Side-chain swaps in a minibinder against a Moritella HPt domain

The site on this HPt domain-containing protein from Moritella posed a mixed chemical problem. Its helices expose leucine, alanine, glycine and tyrosine among charged arginines and glutamates, so a binder has to cover nonpolar surface while leaving the neighbouring charges either paired or in water. All structures and outcomes described here came from computation, and none was measured in the laboratory.

Target sequence: MNIDISDSLRHFFGRYSEERRLPLYRALVEELVNIHQQTALVDNDEKLNALKHQLKGICRYLSLALDEQINMMATLGQLHCLTDNIYGQVAAIEDEL

Starting binder, 63 residues: NNGKTFEEAMEEAEEALKKVYEEMIKEAEEAGENVEEKKQELLVLFFIILLLIARYLYSIFNN

Here is the predicted structure of the unmutated complex.
């Protein structure tokens, strides 16, 4: 991924008290894992469009500027790689929460 | 979709959940429950609800 979202994630979780961040982080991780697993299924255009919209909704709520990157995904395989990278960046901030 | 933006819909959802949160905390206080534990439980639950709303609301506004 060409965009580093770590600062945006830290800013988002900064709105919550320290004790609340880890439970909220886990909730976010669960939603991202759900999308990631669905992108590993058999490819079809309807599912691709639905998952792109769902991911854009989550990212937009978190103030992550990923609409262009998500829009460029033409297959579930590409979206799977993108969601894997997003998950990896989310996982990397766990120790900071 | 009623001419609302995604951001406006999410703000309304957050405000509605904040009101429900405050009511449920008041009820827990009156019932003698552990208020601090209840606050944490409701915070997590309502965040999950907001993520689900965000996940599916975007699709509604972009049909």
């Amino acid at each position: 991924m060409n965009i580093d979202i770590s600062d945006s994630l830290r800013h988002f979780f900064g709105r919550y008290s320290e004790e609340r961040r880890l439970p909220l982080y886990r909730a976010l991780v669960e939603e991202l894992v759900n999308i990631h697993q669905q992108t590993a299924l058999v490819d079809n255009d309807e599912k691709l469009n639905a998952l792109k919209h769902q991911l854009k909704g989550i990212c937009r709520y978190l103030s992550l500027a990923l609409d262009e990157q998500i829009n460029m995904m033409a297959t579930l395989g590409q979206l799977h790689c993108l969601t894997d990278n997003i998950y990896g960046q989310v996982a990397a901030i766990e120790d900071e929460l | 979709n009623n001419g609302k933006t995604f951001e406006e819909a999410m703000e309304e959802a957050e405000e509605a959940l904040k009101k429900v949160y405050e009511e449920m905390i008041k009820e827990a206080e009156e019932a003698g429950e552990n208020v601090e534990e209840k606050k944490q439980e409701l915070l997590v639950l309502f965040f999950i609800i907001l993520l689900l709303i965000a996940r599916y609301l975007y699709s509604i506004f972009n049909n």

The binder faced the site with two helices. Each design was compared with the baseline, the best sequence up to that point, which at first was the starting binder. All swaps were in the binder.

F47L made a much poorer predicted binder. The phenylalanine, on the second helix, had rested against target F12, L24 and A27, and with leucine the binder could not be placed reliably. Leucine is still hydrophobic, so the loss suggested that this patch needed the reach or flat face of a ring.

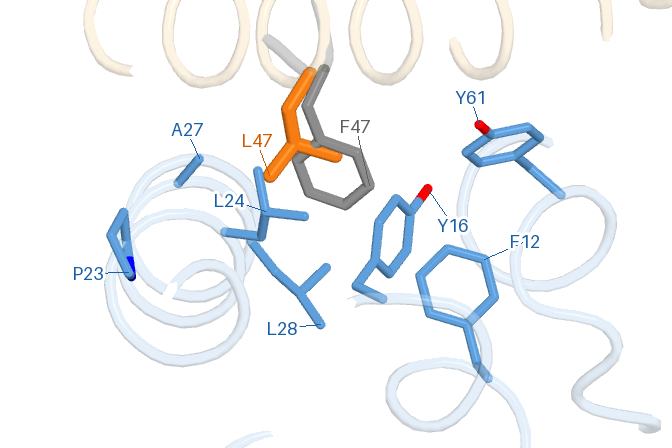
F47L laid onto the earlier pose near target F12, L24 and A27, with the old side chain gray, the new one orange and target residues blue. Only one of the repeated predictions is pictured each time, with dashes for its possible hydrogen bonds; a bond that most other predictions lack is treated as absent in the text.

F6W was disfavored by the calculation. On the first helix, F6 had lain against target G57 and R60, whereas the tryptophan design had no dependable binding geometry. A glycine leaves a shallow patch on a helix that a ring can cover, and the larger indole may have exceeded that space.

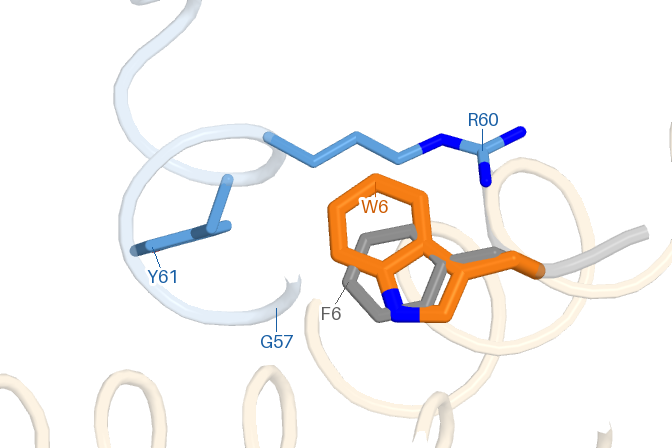
F6W overlaid on the earlier pose, beside target G57, R60 and Y61.

With M10L/L43I, predicted affinity fell steeply. Binder M10 had touched target Y61, and binder L43 had met target R20 and L24; afterwards the arrangement of the complex was uncertain. Both swaps preserved nonpolar character while altering branching, which pointed to a problem of shape, though neither could be blamed individually.

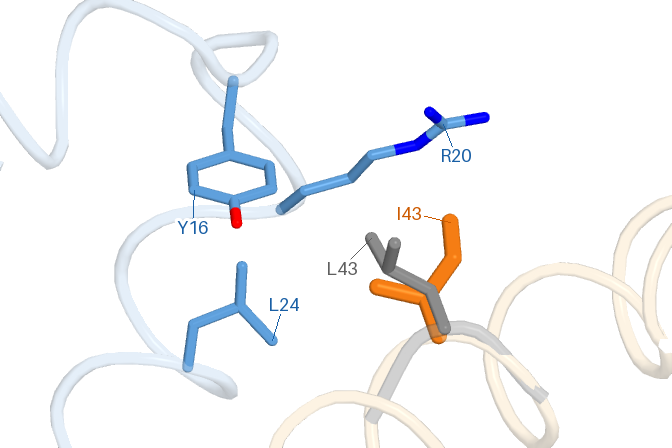
L43I superimposed on the earlier pose, with target Y16, R20 and L24.

F47G was inferior by the score. It removed the whole side chain that had covered target F12, L24 and A27, put a poor helix former in its place, and left no reliable complex. The contacts did not explain why the penalty was smaller than with leucine.

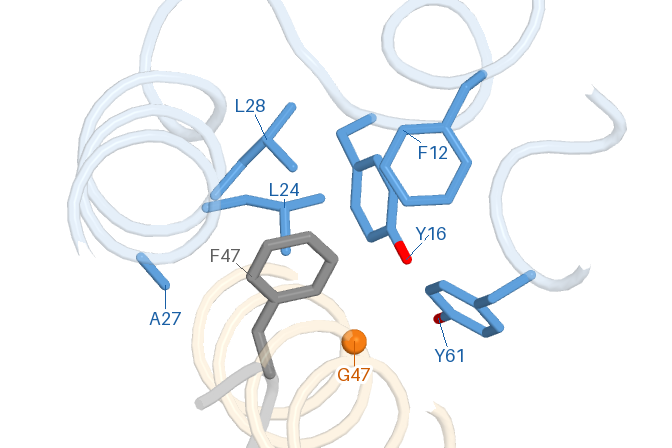
F47G with target F12, L24, A27 and L28.

I48K raised predicted affinity and became the baseline. Lysine leaned on target A27 as isoleucine had, while farther along the binder Y58 and N62 gained hydrogen bonds to target R60. Lysine offers a hydrocarbon stem with a positive tip, which plausibly suited a spot where target A27 adjoins the acidic E30 and E31.

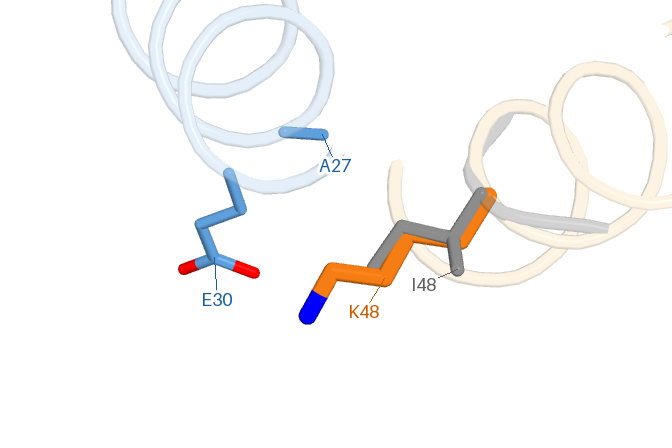
I48K beside target A27 and E30.

K48M was strongly disfavored against this new baseline. Methionine only grazed target A27 and E30, and the hydrogen bonds from binder Y58 and N62 to target R60 disappeared. Since methionine resembles lysine in length and flexibility, the missing charge was a likely cause.

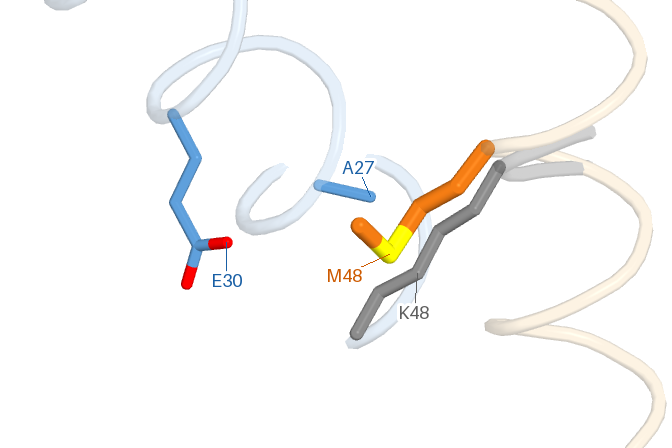
K48M beside target A27 and E30.

The modelled interface deteriorated sharply with K48Y. Where lysine had sat against target A27, tyrosine gave no trustworthy placement of the binder. A rigid, neutral ring was presumably a poor substitute for a flexible cation at this acidic edge.

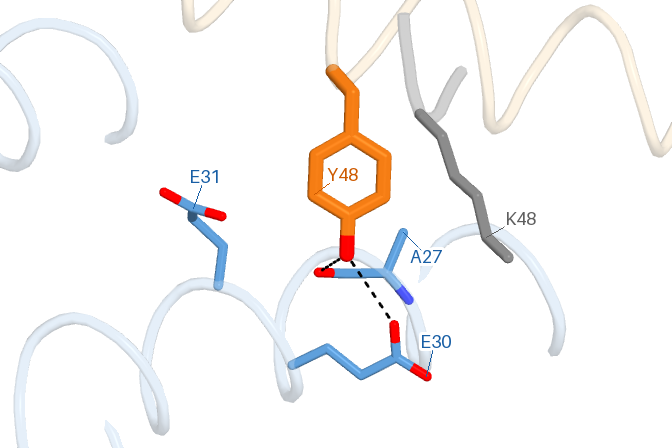
K48Y near target A27, E30 and E31.

K48L was far inferior by the score. Leucine kept the contact with target A27, but binder L51 lost its own contact there, binder R55 parted from target I35, and binder Y58 lost its hydrogen bond to target R60. Covering the alanine was apparently not enough to hold the rest of the helix in position.

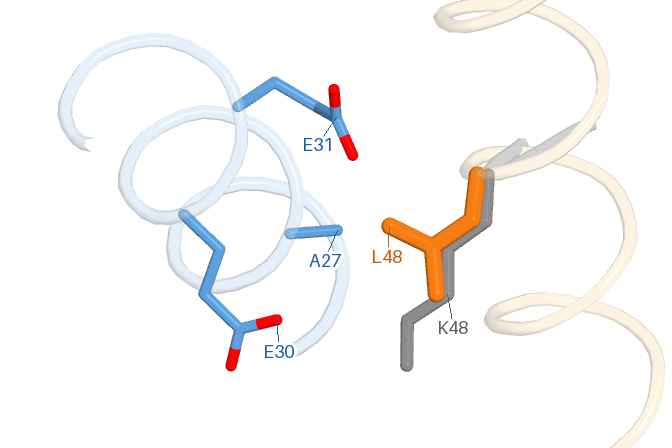
K48L with target A27, E30 and E31.

A54I brought a large fall in predicted affinity. The alanine methyl had fitted against target Y61, and with isoleucine the docking became uncertain. The two backbones probably approached too closely here to admit a branched side chain.

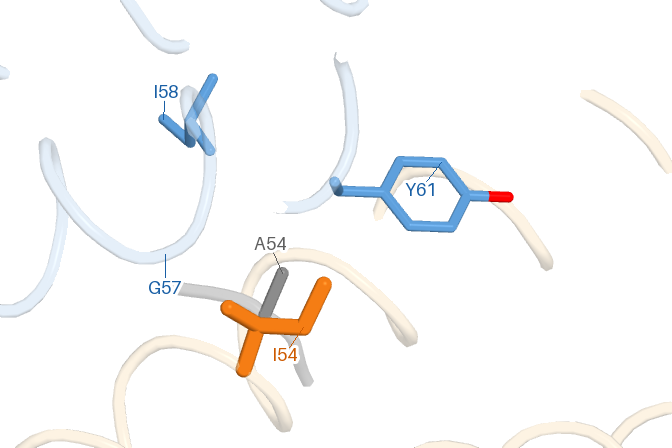
A54I facing target G57, I58 and Y61.

K48H gave a poorer predicted binder. Histidine touched target A27 and E30 and hydrogen-bonded to E30 and E31, while binder V44 and L52 picked up target P23 and E31, respectively. Against that, binder L51 left target A27 and binder N62 lost its bond to target R60. The polar contacts may explain why histidine cost less than methionine, tyrosine or leucine, but it is mostly uncharged at neutral pH, and lysine stayed.

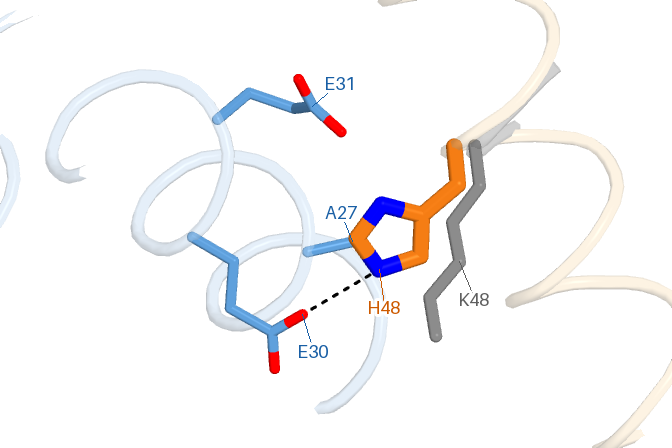
K48H alongside target A27, E30 and E31.

The calculation heavily disfavored F47V/K48R. The baseline had covered target F12, L24 and A27 from these positions, and the variant settled into no credible complex. Earlier swaps at binder position 47 made the lost ring the natural suspect, but arginine was never tried alone, so its effect remained unknown.

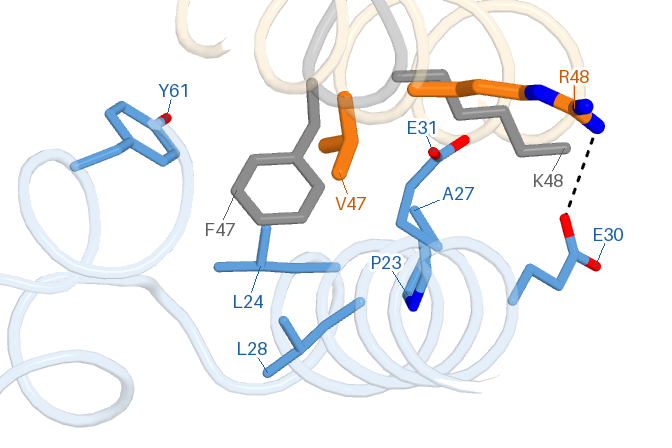
F47V/K48R among target L24, A27, E30 and E31.

Predicted affinity fell with F6Y/E7N. Tyrosine retained the contacts with target G57 and R60 and added a hydrogen bond to the G57 backbone. Asparagine, however, made no lasting contact where glutamate had formed a salt bridge with target R60. The hydrogen bonds from binder E14 to target Y61 and from binder N62 to target R60 also went. Losing the charge pair may have outweighed the new bond, although the swaps were not separated.

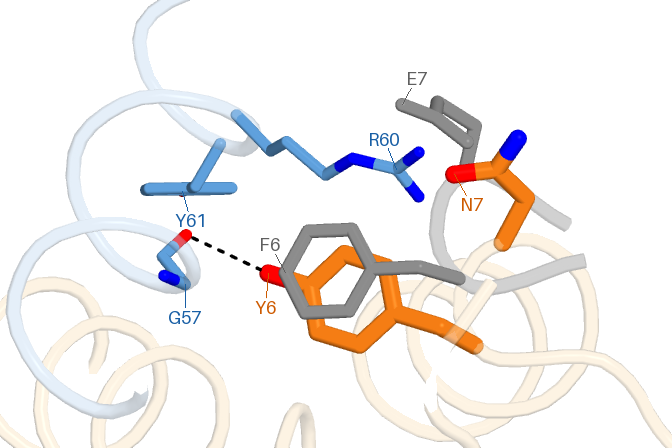
F6Y/E7N next to target G57, R60 and Y61.

E7D/A54Y was markedly inferior by the score. Binder E7 had paired with target R60 and binder A54 had abutted target Y61, but the new contacts could not be assigned with confidence. Aspartate shortens the reach of the charge, and tyrosine adds considerable bulk at a seemingly tight spot; either or both could have been responsible.

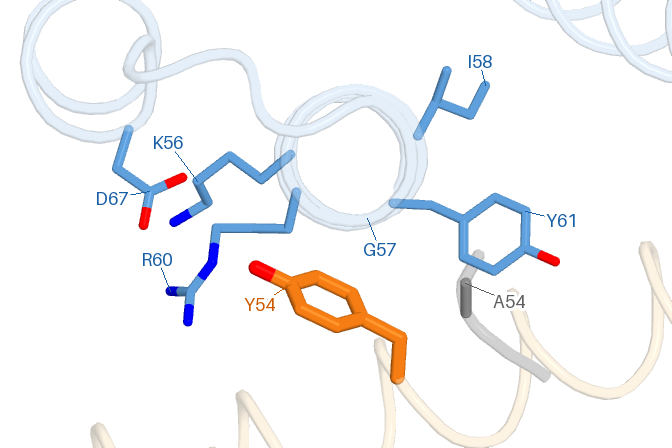
A54Y amid target G57, I58, R60 and Y61.

L51A produced a far poorer predicted binder. Leucine had reached target A27, L28, E31 and Y61 in the middle of the site, and alanine left the binding mode unresolved. Trimming the side chain to a methyl probably opened a gap in the buried surface.

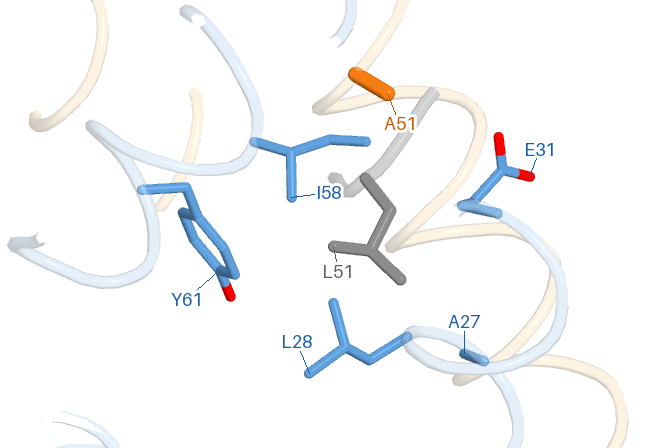
L51A with target A27, L28, E31 and Y61.

With L50F, the modelled interface deteriorated badly. Leucine had only brushed target Y61, and phenylalanine yielded no reliable structure of the pair. So slight a contact did not explain the size of the loss, though the ring may have crowded the target or the binder's own helices.

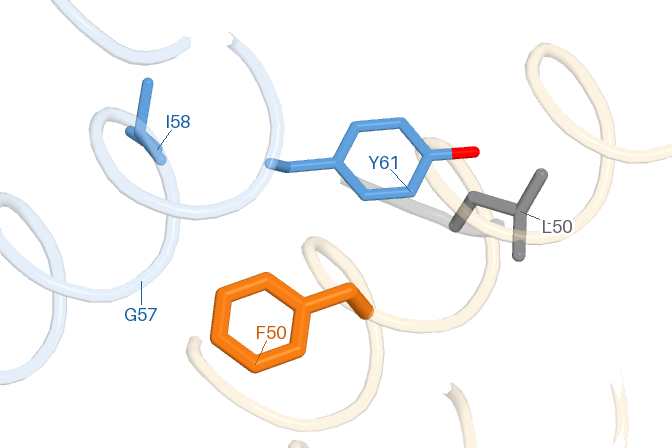
L50F near target G57, I58 and Y61.

With L51F, predicted affinity rose substantially, and the swap joined I48K in the baseline. Phenylalanine kept the contacts with target A27, L28, E31 and Y61 and extended to L24, I58 and L62. Taken with the alanine result, this suggested a hydrophobic pocket between target helices that leucine had only partly filled.

The surroundings shifted too. Binder E14 exchanged its salt bridge with target R15 for a hydrogen bond to target Y16 and contact with Y61. Binder L43 moved from target L24 to P23, and binder F47 lost touch with target F12.

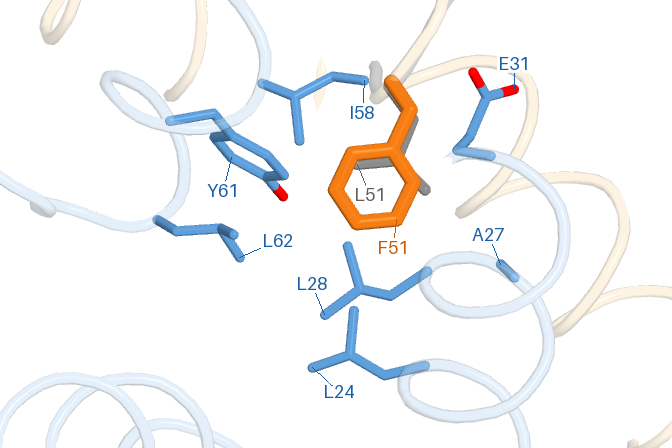
L51F among target L24, L28, I58, Y61 and L62.

A54Q was strongly disfavored by the calculation. The close contact of alanine with target Y61 gave way to an ill-defined complex. Flexible, polar glutamine had now fared like branched, nonpolar isoleucine, which implied that size was the limit at this position.

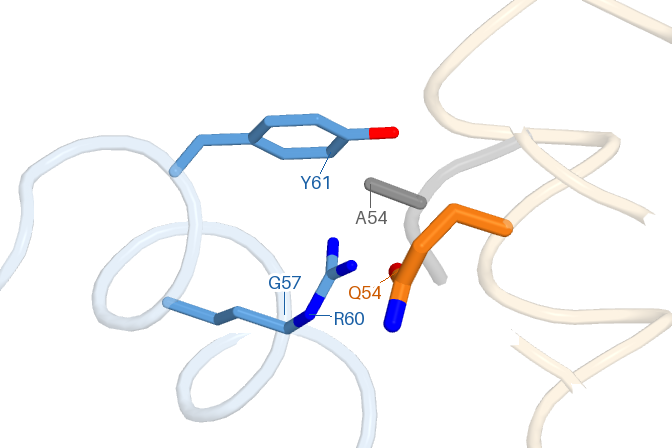
A54Q facing target G57, R60 and Y61.

K18E/R55K was superior by the score, and both swaps were carried forward. Binder K18 had made no stable target contact, whereas glutamate formed a salt bridge with target R20. At binder position 55, lysine preserved arginine's salt bridge with target E31 and its contacts with target Q54 and I58. Binder E14 lost some contact with target Y61. The new charge pair seemed the likelier source of the gain, but this design alone could not establish that.

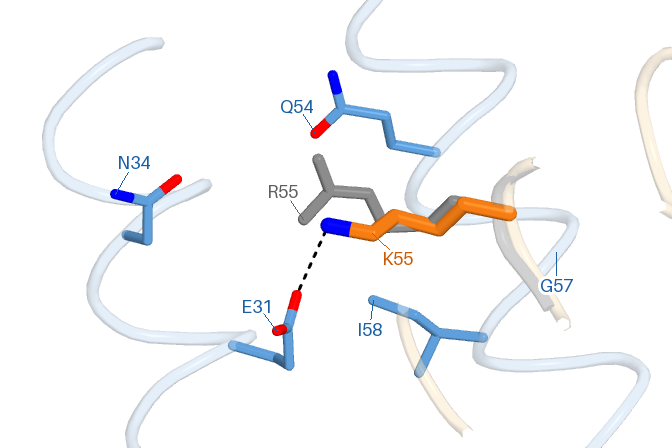
R55K with target E31, N34, Q54 and I58.

K55R left predicted affinity essentially unchanged, and the baseline kept lysine. Arginine maintained the salt bridge with target E31, reached I35 and hydrogen-bonded to target N34 and Q54. Binder E14, L52 and Y56 gained contacts with target Y61, E31 and Q54, respectively, while binder F51 lost target I58. The richer network brought no net benefit. Because restoring arginine left the preceding gain intact, that gain could be attributed mainly to K18E.

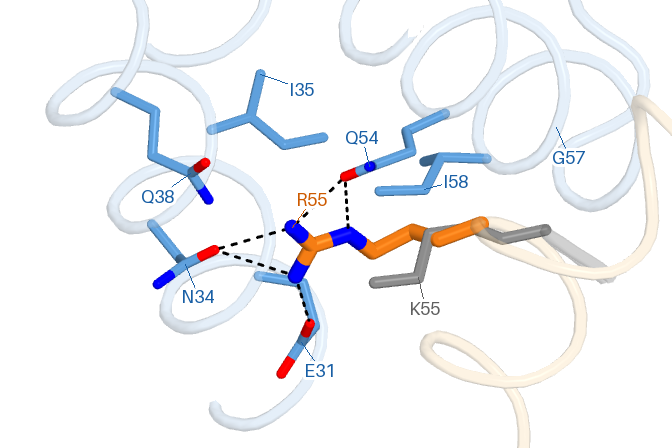
K55R with target E31, N34, I35, Q54 and I58.

The best design overall carried K18E/I48K/L51F/R55K. It was a far better predicted binder than the start, and its interface was modelled with confidence.

Final sequence: NNGKTFEEAMEEAEEALEKVYEEMIKEAEEAGENVEEKKQELLVLFFKILFLIAKYLYSIFNN

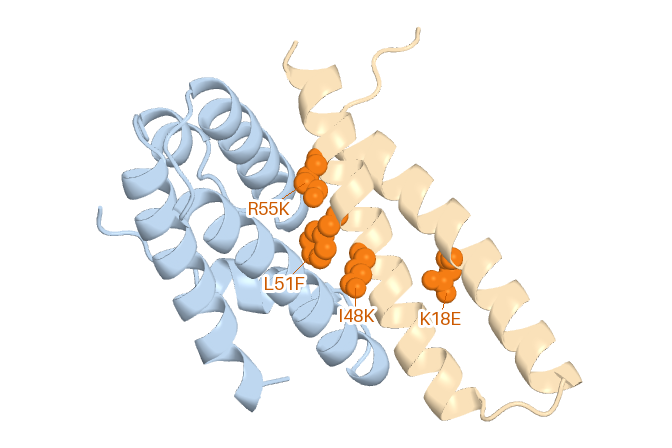
The whole final complex, with the target pale blue, the binder pale orange and the side chains changed by K18E/I48K/L51F/R55K as orange spheres.

For this target, the predictions favored an aromatic centre on the binder's second helix. Binder F51 filled the space among target L24, L28, I58, Y61 and L62, while binder F47 covered target Y16, R20, P23 and L24 in the final model. Binder F6, M10, L50 and a small A54 surrounded target Y61. Binder L43 and V44 extended the nonpolar surface over target P23, and binder Y58 lay across target K56, G57 and R60 with a hydrogen bond to D67.

Around that centre, the predictions favored complementary charges: glutamates at binder positions 7 and 18 for target R60 and R20, lysine at 48, which paired with target E30 in the final model, and either lysine or arginine at 55 for target E31. They disfavored shrinking binder residues 47 or 51, enlarging 50 or 54, placing tryptophan at 6, and leaving 48 uncharged. Extra hydrogen bonds were an unreliable guide, and predicted affinity followed side-chain fit and matched charge more closely.